Interviewer: This site is largely a polar, partly charged loop flanked by strands, so a binder must replace the hydrogen bonds that water already supplies. The target is a TRAM domain-containing protein from Natrialbaceae: MTELTIPRDAGTEEASALVKEHVAVGDKVEIREADRTGGDDVAMTGEVTGIEPGYLELDGQSPKNGSPRYDEIRTVTRVDAETGGH

The starting antibody Fv, numbered sequentially along each chain, is: VH: QVQLVQSGAEVRKPGASVTVSCKTSGYSSDKHSIVWVRQAPGQGLEWMGVINPKGSLRYFAQKFKGRVTLTRDTSTSTVFMELSSLRSDDTAIYYCARMPEEPDDYGNEEDSPFWGQGTLVTVSS VL: DIVMTQSPLSLPVTPGEAASISCRSSQSLLLKEDYNYLDWYLQKPGQSPQLLIYLASNRFTGVPHRFSGSGSGTEFTLKISRVEAEDVGVYYCMQSVFRYTFGQGTKVEIK

Modelled complex:
């Protein structure tokens, strides 16, 4: 399974648990954020470098510099993951 | 020496788009995110968005989502901010800034915060 | 989002007097029990913002010792022990825990 969609009514704890089951450190992912303004979704790409309590670390970046909080994520798609299991 | 040199002042009509460039030099540009901050006349500083070193991660303040685009050309060490659907209240000075990633970066000249000189964008009919 | 609230918004001072500016955040800026991600900037008239204090209490390179920062969690203070004419400008606190948020600014001017 390569794409996770987070339910719009998920809280941060549920979103975190779903992401943690879907990805592993080293996976390349595409992230689309939850849109709250009605603008176009912005896709982001990066390598998972950490699975932190409050955010998914991509390319070694902190949330201030681009890594998404779990409550900002609508979809996570693994691009370079091994088949299966993560 | 670290430099962030921004493109010159721009005048636009409402409904148009504008692009401001930020050319970085004097440090390894593959290590630092660039943020964009604006300041309307007589007003405070307002964060607009951030782009990571690779240009693959971009985040925007909610107010600007859908109107702002950040891109990076690594071959020229230049970051671009495009603001579309301009309104008169978008008249402001626009700054790019290099921001530290870790606490130790503040004490290191190659990694500490650095701001561009600012670019005045005027939106008037 | 993390809201930053400064007070006062205007601070006229006599040269040589002390000045104090407060900054409150809507959420704790203390991460991993190690650092408060709160910076203080000065913007002098006609200039780009310049860093004064980083991570709540550390003076940036070249900043005079009359500037000091303190506080933790949600309450922070910038103090200027003896205001000089060159200190005129607008002071901003900025959080960098999640993205970036500035306070409204405190305009310091000589009366």
């Amino acid at each position: 399974m390569t794409e996770l969609t987070i339910p719009r009514d998920a809280g941060t704890e549920e979103a975190s648990a779903l992401v943690k089951e879907h990805v592993a450190v080293g996976d390349k992912v595409e992230i689309r954020e939850a849109d709250r303004t009605g603008g176009d979704d912005v896709a982001m790409t990066g390598e998972v470098t950490g699975i932190e309590p409050g955010y998914l670390e991509l390319d070694g970046q902190s949330p201030k510099n681009g890594s998404p909080r779990y409550d900002e994520i609508r979809t996570v798609t693994r691009v370079d993951a091994e088949t299966g299991g993560h | 020496q670290v430099q962030l040199v921004q493109s010159g002042a721009e005048v636009r009509k409402p409904g148009a788009s504008v692009t401001v460039s930020c050319k970085t030099s004097g440090y390894s540009s593959d290590k630092h995110s660039i943020v964009w901050v604006r300041q309307a006349p007589g007003q405070g500083l307002e964060w607009m968005g951030v782009i990571n070193p690779k240009g693959s991660l971009r985040y925007f303040a909610q107010k600007f989502k859908g109107r702002v685009t950040l891109t990076r050309d690594t071959s020229t060490s230049t970051v671009f901010m495009e603001l579309s659907s301009l309104r008169s209240d978008d008249t402001a000075i626009y700054y790019c800034a290099r921001m530290p990633e870790e606490p130790d970066d503040y004490g290191n000249e190659e990694d500490s915060p650095f701001w561009g000189q600012g670019t005045l964008v005027t939106v008037s009919s | 989002d993390i809201v930053m609230t400064q007070s006062p918004l205007s601070l006229p001072v006599t040269p040589g007097e002390a000045a104090s500016i407060s900054c409150r955040s809507s959420q704790s800026l203390l991460l991993k029990e190690d650092y408060n991600y709160l910076d203080w900037y000065l913007q002098k008239p006609g200039q780009s913002p310049q860093l004064l204090i980083y991570l709540a209490s550390n003076r940036f390179t070249g900043v005079p010792h009359r500037f000091s920062g303190s506080g933790s969690g949600t309450e922070f203070t910038l103090k200027i022990s003896r205001v000089e004419a060159e200190d005129v400008g607008v002071y901003y606190c900025m959080q960098s825990v999640f993205r970036y948020t500035f306070g409204q600014g405190t305009k310091v001017e000589i009366k």

Designer: All structures and binding effects here come from computational prediction, not laboratory measurement.

Interviewer: Heavy-chain S56 hydrogen-bonds to the target's T45 backbone, while light-chain Y100 rests against target K64 and bonds to N65. Where does a mutant with S56→M and Y100→Q land relative to the start?

Designer: Below it, in the prediction, with no reliable binding pose. Losing the tyrosine's contacts could matter, but either mutation may be responsible.

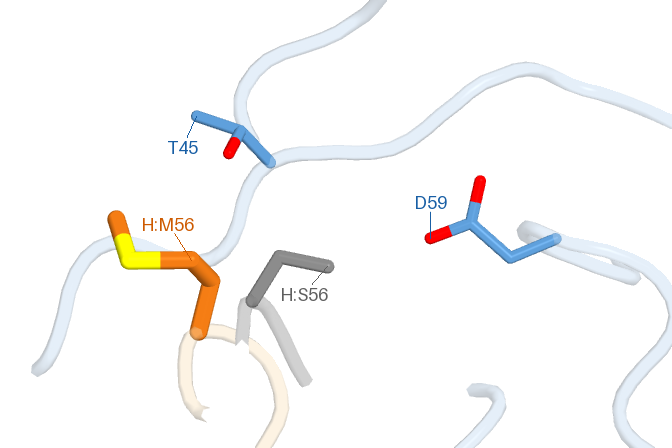
Heavy-chain S56→M near target T45 and D59, with the old side chain gray, the new orange and target residues blue. Here and below, any dashes link polar atoms that lie close in one sampled model; some don't hold up in repeat predictions, and the text doesn't count them.

Interviewer: Heavy-chain P53 grazes target Q61. Light-chain R99 lies against target P63, bonds to its backbone and forms a salt bridge with E72. How would you describe the impact of P53→L with R99→W?

Designer: Negative, most likely, and the modelled placement is uncertain. Tryptophan cannot keep that salt bridge, though the leucine may also contribute.

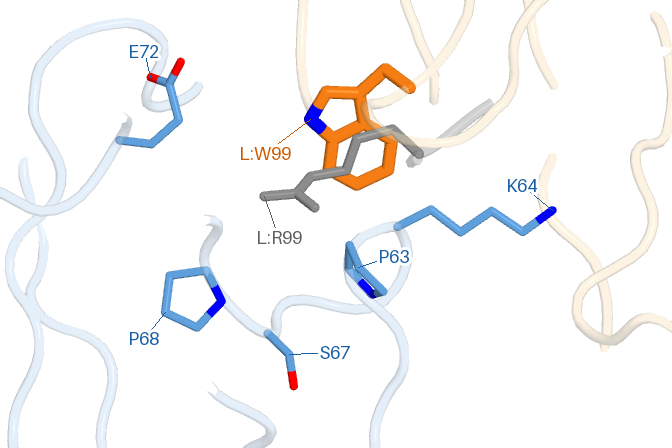
Light-chain R99→W near target P63, K64 and E72.

Interviewer: The backbone of heavy-chain P100 bonds to target K64, which light-chain S96 just brushes. Does P100→L with S96→G compromise binding?

Designer: Yes, it is predicted to, and no clear pose emerges. Removing proline and adding glycine could loosen both loops.

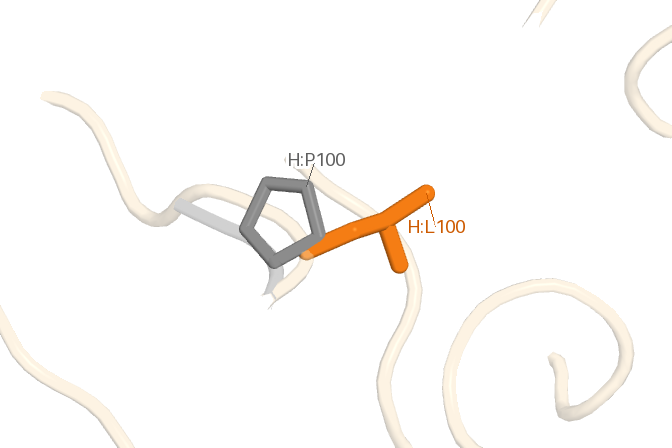
Heavy-chain P100→L, with no target residue close enough to draw.

Interviewer: Heavy-chain K54 forms a salt bridge with target D59. Does K54→Q hurt, together with heavy-chain S56→T at the target T45 contact?

Designer: Yes, it hurts predicted binding, leaving the complex ill-defined. The lost charge is a plausible cause, though this pair cannot establish that.

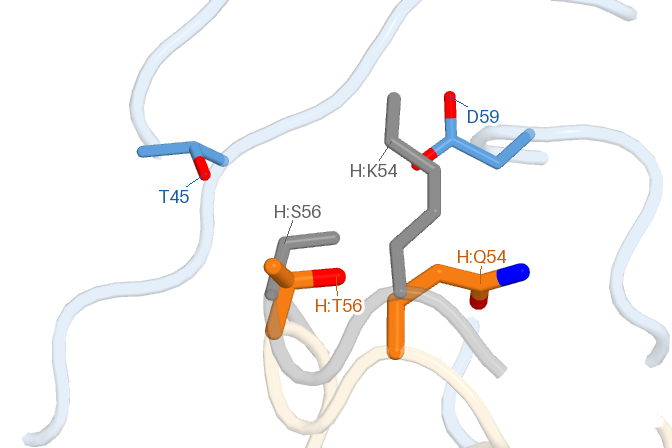
Heavy-chain K54→Q and S56→T near target T45 and D59.

Interviewer: Light-chain Y37 skims target K64, and light-chain R99 holds target P63 and E72. Where does Y37→L with R99→T land?

Designer: Below the incumbent, still the starting design, with no trustworthy predicted pose. Both mutants lacking R99 fare worse, suggesting that it matters, but neither isolates it.

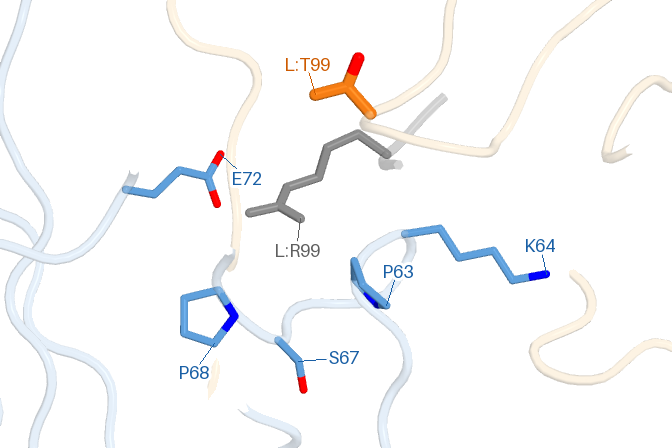
Light-chain R99→T, laid onto the earlier design's pose, near target P63 and E72.

Interviewer: Heavy-chain E102 and D111 make no consistent target contact. What is the impact of E102→D with D111→Y?

Designer: Negligible, the prediction suggests. Neither replacement engages the target steadily, which probably explains it. The incumbent stays.

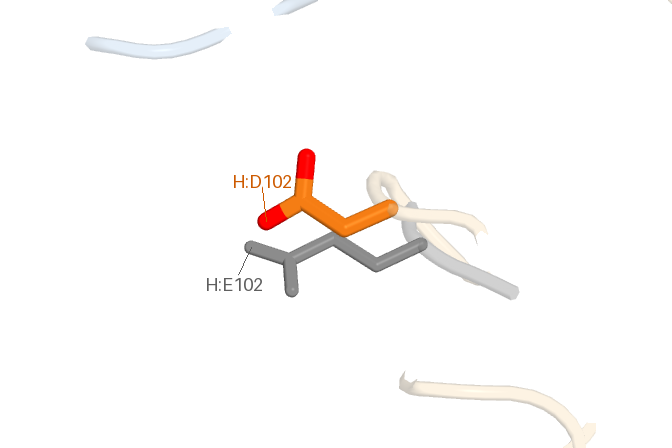
Heavy-chain E102→D, with no target residue close enough to draw.

Interviewer: Does heavy-chain S56→T alone, at the target T45 backbone contact, compromise binding?

Designer: No, it is predicted to match the incumbent, which stays. Threonine keeps the hydroxyl and the same hydrogen bonds. That points to heavy-chain K54→Q as the likely liability in the earlier pair.

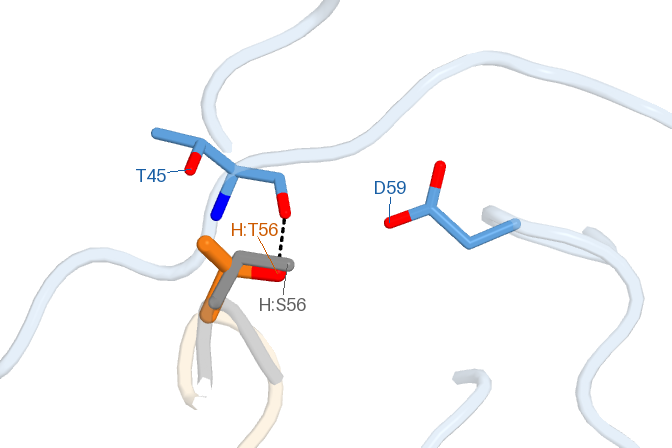
Heavy-chain S56→T near target T45 and D59.

Interviewer: Heavy-chain E101 lies against target Q61 and bonds to S62 and N65, while light-chain S96 scarcely reaches target K64. Does E101→Q with S96→D hurt?

Designer: No, predicted binding is essentially unchanged, and neither is kept. The aspartate forms a salt bridge with target K64, but the glutamine retains only the N65 bond. Gain and loss may cancel.

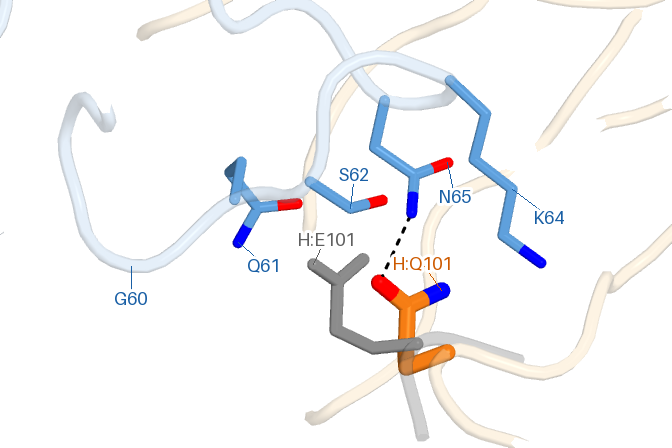
Heavy-chain E101→Q near target Q61, S62 and N65.

Interviewer: Heavy-chain V50 sits against target N65. Where does V50→T land?

Designer: Below the incumbent, with no convincing modelled pose. Threonine is nearly valine's shape, so the likely cost is a hydroxyl where a nonpolar contact fits better.

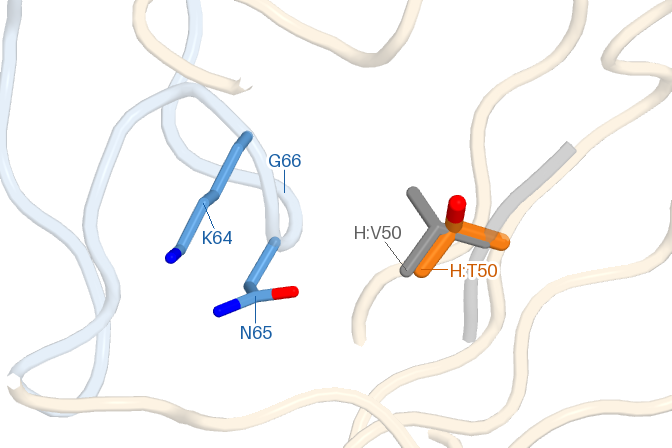
Heavy-chain V50→T near target K64, N65 and G66.

Interviewer: Light-chain F98 leans on target P63 and R69, and heavy-chain S56 bonds to target T45. How would you describe F98→Q with S56→K?

Designer: Most likely negative, as the model has it, and the pose is unresolved. Losing an aromatic ring against proline could explain that, as could a long lysine beside the target's backbone.

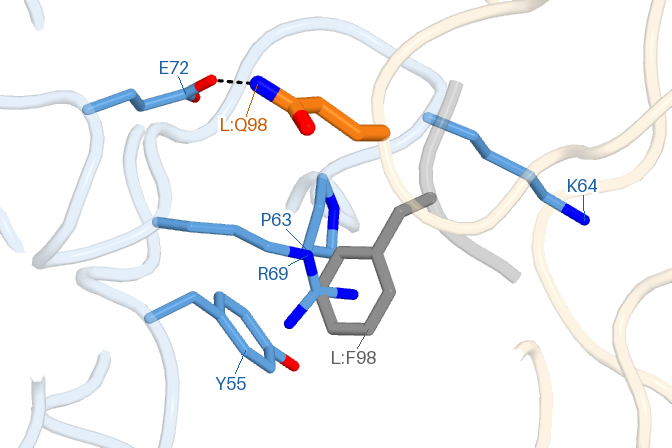
Light-chain F98→Q near target P63, R69 and E72.

Interviewer: Heavy-chain S56→R and E101→W replace the partners of target T45 and of Q61, S62 and N65, respectively. Do they compromise binding?

Designer: Yes, in the prediction, which settles on no dependable arrangement. Either bulky residue might crowd a spot suited to close hydrogen bonding.

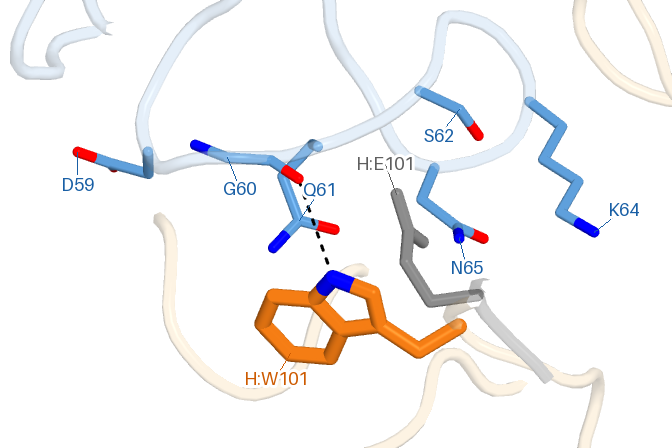
Heavy-chain E101→W near target Q61, S62 and N65.

Interviewer: Light-chain S96 has only that glancing contact with target K64. Does S96→N hurt?

Designer: No, it helps predicted binding, and this mutant becomes the incumbent. Asparagine lies against target K64 and hydrogen-bonds to it, probably because it reaches farther than serine. Target N65 also gains a bond with the heavy-chain P100 backbone and contact with heavy-chain E101.

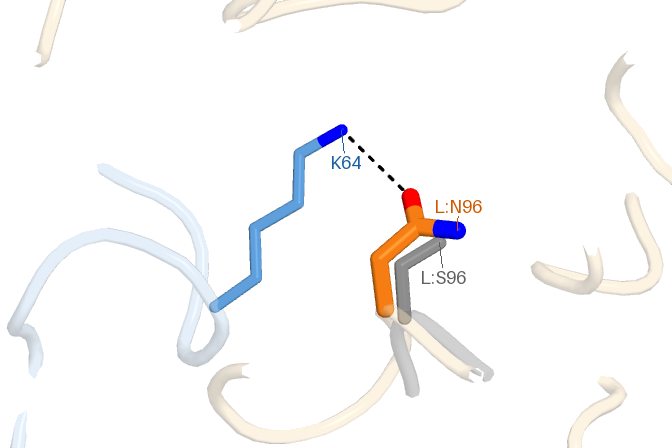
Light-chain S96→N near target K64.

Interviewer: In this incumbent, heavy-chain E101 bonds to target Q61 and N65 and rests against the latter. Where does E101→N land?

Designer: Above it in the prediction, so the mutation carries forward. Asparagine bonds to the backbone of target G60 and S62 and the side chains of S62 and N65, while touching Q61. Its short amide both donates and accepts hydrogen bonds, which probably suits this loop. Light-chain K32 also gains contact with target Y55, while light-chain F98 loses target P63.

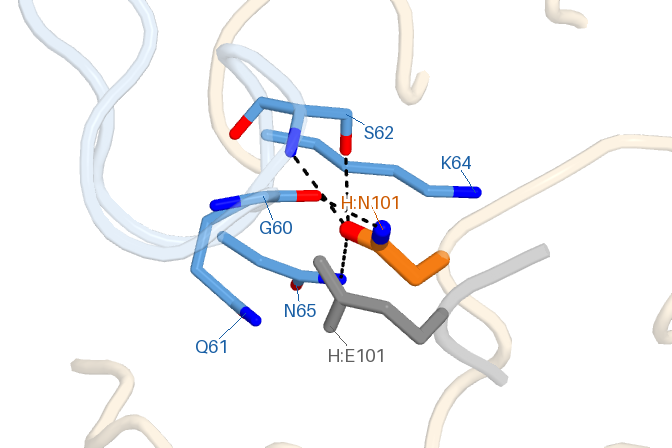
Heavy-chain E101→N near target G60, Q61, S62 and N65.

Interviewer: Heavy-chain P100 now bonds through its backbone to target K64 and N65. What is the impact of P100→S?

Designer: Negative, the model suggests. Those bonds persist and light-chain F98 regains target P63, so the contacts don't explain it. Proline's rigidity may help shape the loop.

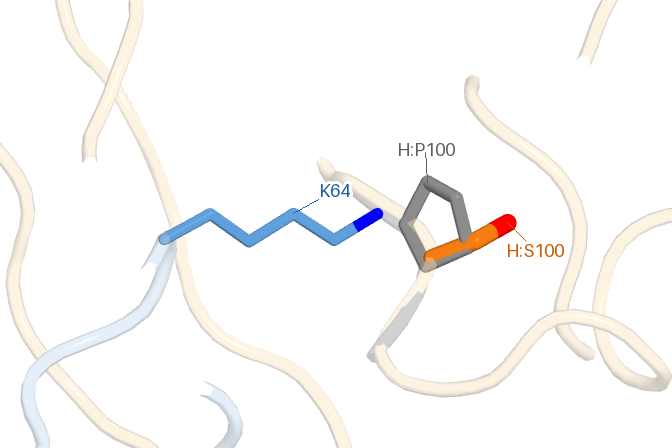
Heavy-chain P100→S near target K64.

Interviewer: Heavy-chain S33 bonds to target Q61 and touches N65, while heavy-chain N52 sits against Q61. Does S33→A with N52→S compromise binding?

Designer: No, it's a predicted improvement, and both are kept. Alanine retains the target N65 contact without the Q61 bond, and serine only brushes those residues. Heavy-chain P53 now meets target Q61, while heavy-chain L57 loses target M44. Smaller side chains may let the loop settle better, but neither mutation can take sole credit.

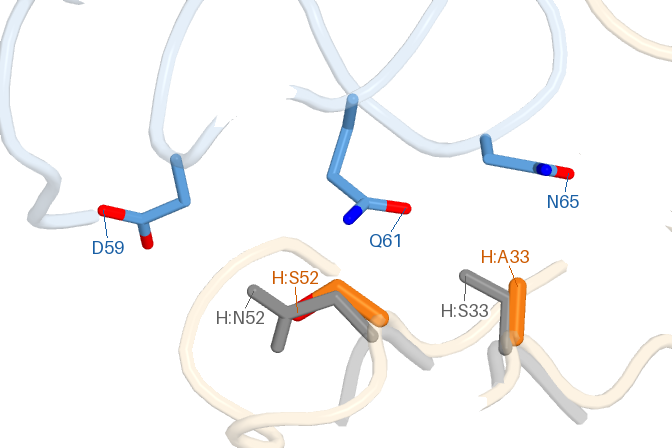
Heavy-chain S33→A and N52→S near target D59, Q61 and N65.

Interviewer: Heavy-chain S56 still bonds to the target T45 backbone. Does S56→T hurt in this new incumbent?

Designer: No, computed binding is essentially unchanged, so serine stays. Threonine keeps that bond and adds one between the backbones, apparently to little effect.

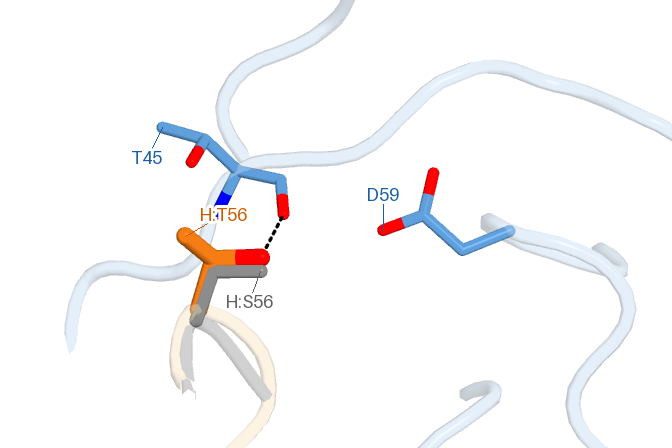
Heavy-chain S56→T near target T45 and D59.

Interviewer: Heavy-chain N101 engages target G60, Q61, S62 and N65. Where does N101→S land?

Designer: Below the incumbent, by prediction. Serine merely grazes the loop, probably being too short to sustain the hydrogen bonds. Heavy-chain K54 also loses its salt bridge with target D59.

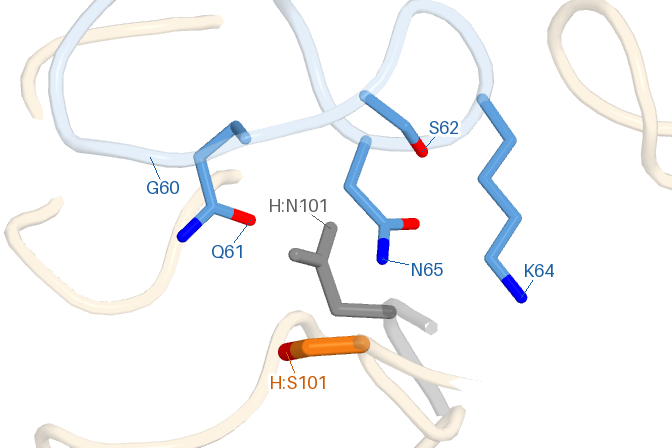
Heavy-chain N101→S near target G60, Q61, S62 and N65.

Interviewer: Light-chain F60 has no stable target contact. How would you describe the impact of F60→Y?

Designer: Negligible for predicted binding, probably because tyrosine finds no steady partner either. It is not kept.

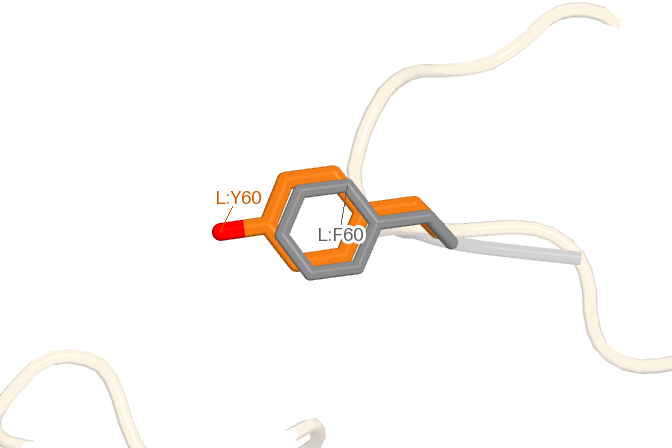
Light-chain F60→Y, with no target residue close enough to draw.

Interviewer: Which design comes out best?

Designer: The one carrying heavy-chain S33→A, N52→S and E101→N with light-chain S96→N. It is predicted to bind far better than the start, with moderate confidence in its interface: VH: QVQLVQSGAEVRKPGASVTVSCKTSGYSSDKHAIVWVRQAPGQGLEWMGVISPKGSLRYFAQKFKGRVTLTRDTSTSTVFMELSSLRSDDTAIYYCARMPNEPDDYGNEEDSPFWGQGTLVTVSS VL: DIVMTQSPLSLPVTPGEAASISCRSSQSLLLKEDYNYLDWYLQKPGQSPQLLIYLASNRFTGVPHRFSGSGSGTEFTLKISRVEAEDVGVYYCMQNVFRYTFGQGTKVEIK

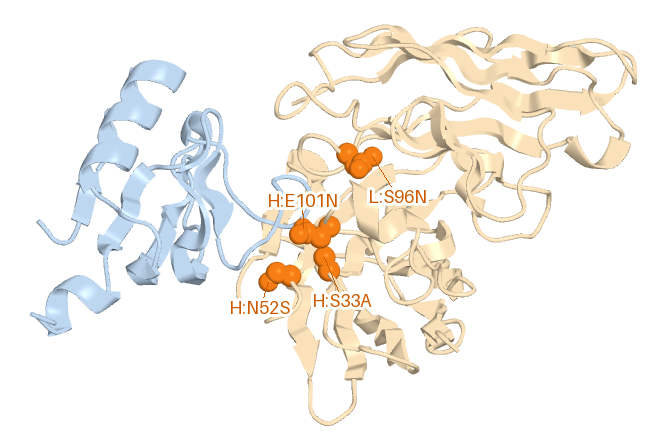
The final complex, with the target pale blue, the binder pale orange and side chains that differ from the start as orange spheres.

Interviewer: What does this target want from a binder?

Designer: The predictions favor well-placed hydrogen bonds along the target's G60 to N65 loop, from asparagines at heavy-chain 101 and light-chain 96. Around these, the heavy chain does best with small residues at 33 and 52 together, nonpolar valine at 50, proline at 100, and serine or threonine at 56.

They also favor keeping heavy-chain K54 opposite target D59. Light-chain R99 opposite target E72, and the aromatic light-chain F98 and Y100, look worth preserving, though that evidence comes only from paired mutations. Avoid a hydroxyl at heavy-chain 50 and serine at heavy-chain 100 or 101, and, less certainly, long or bulky replacements at heavy-chain 56 and 101.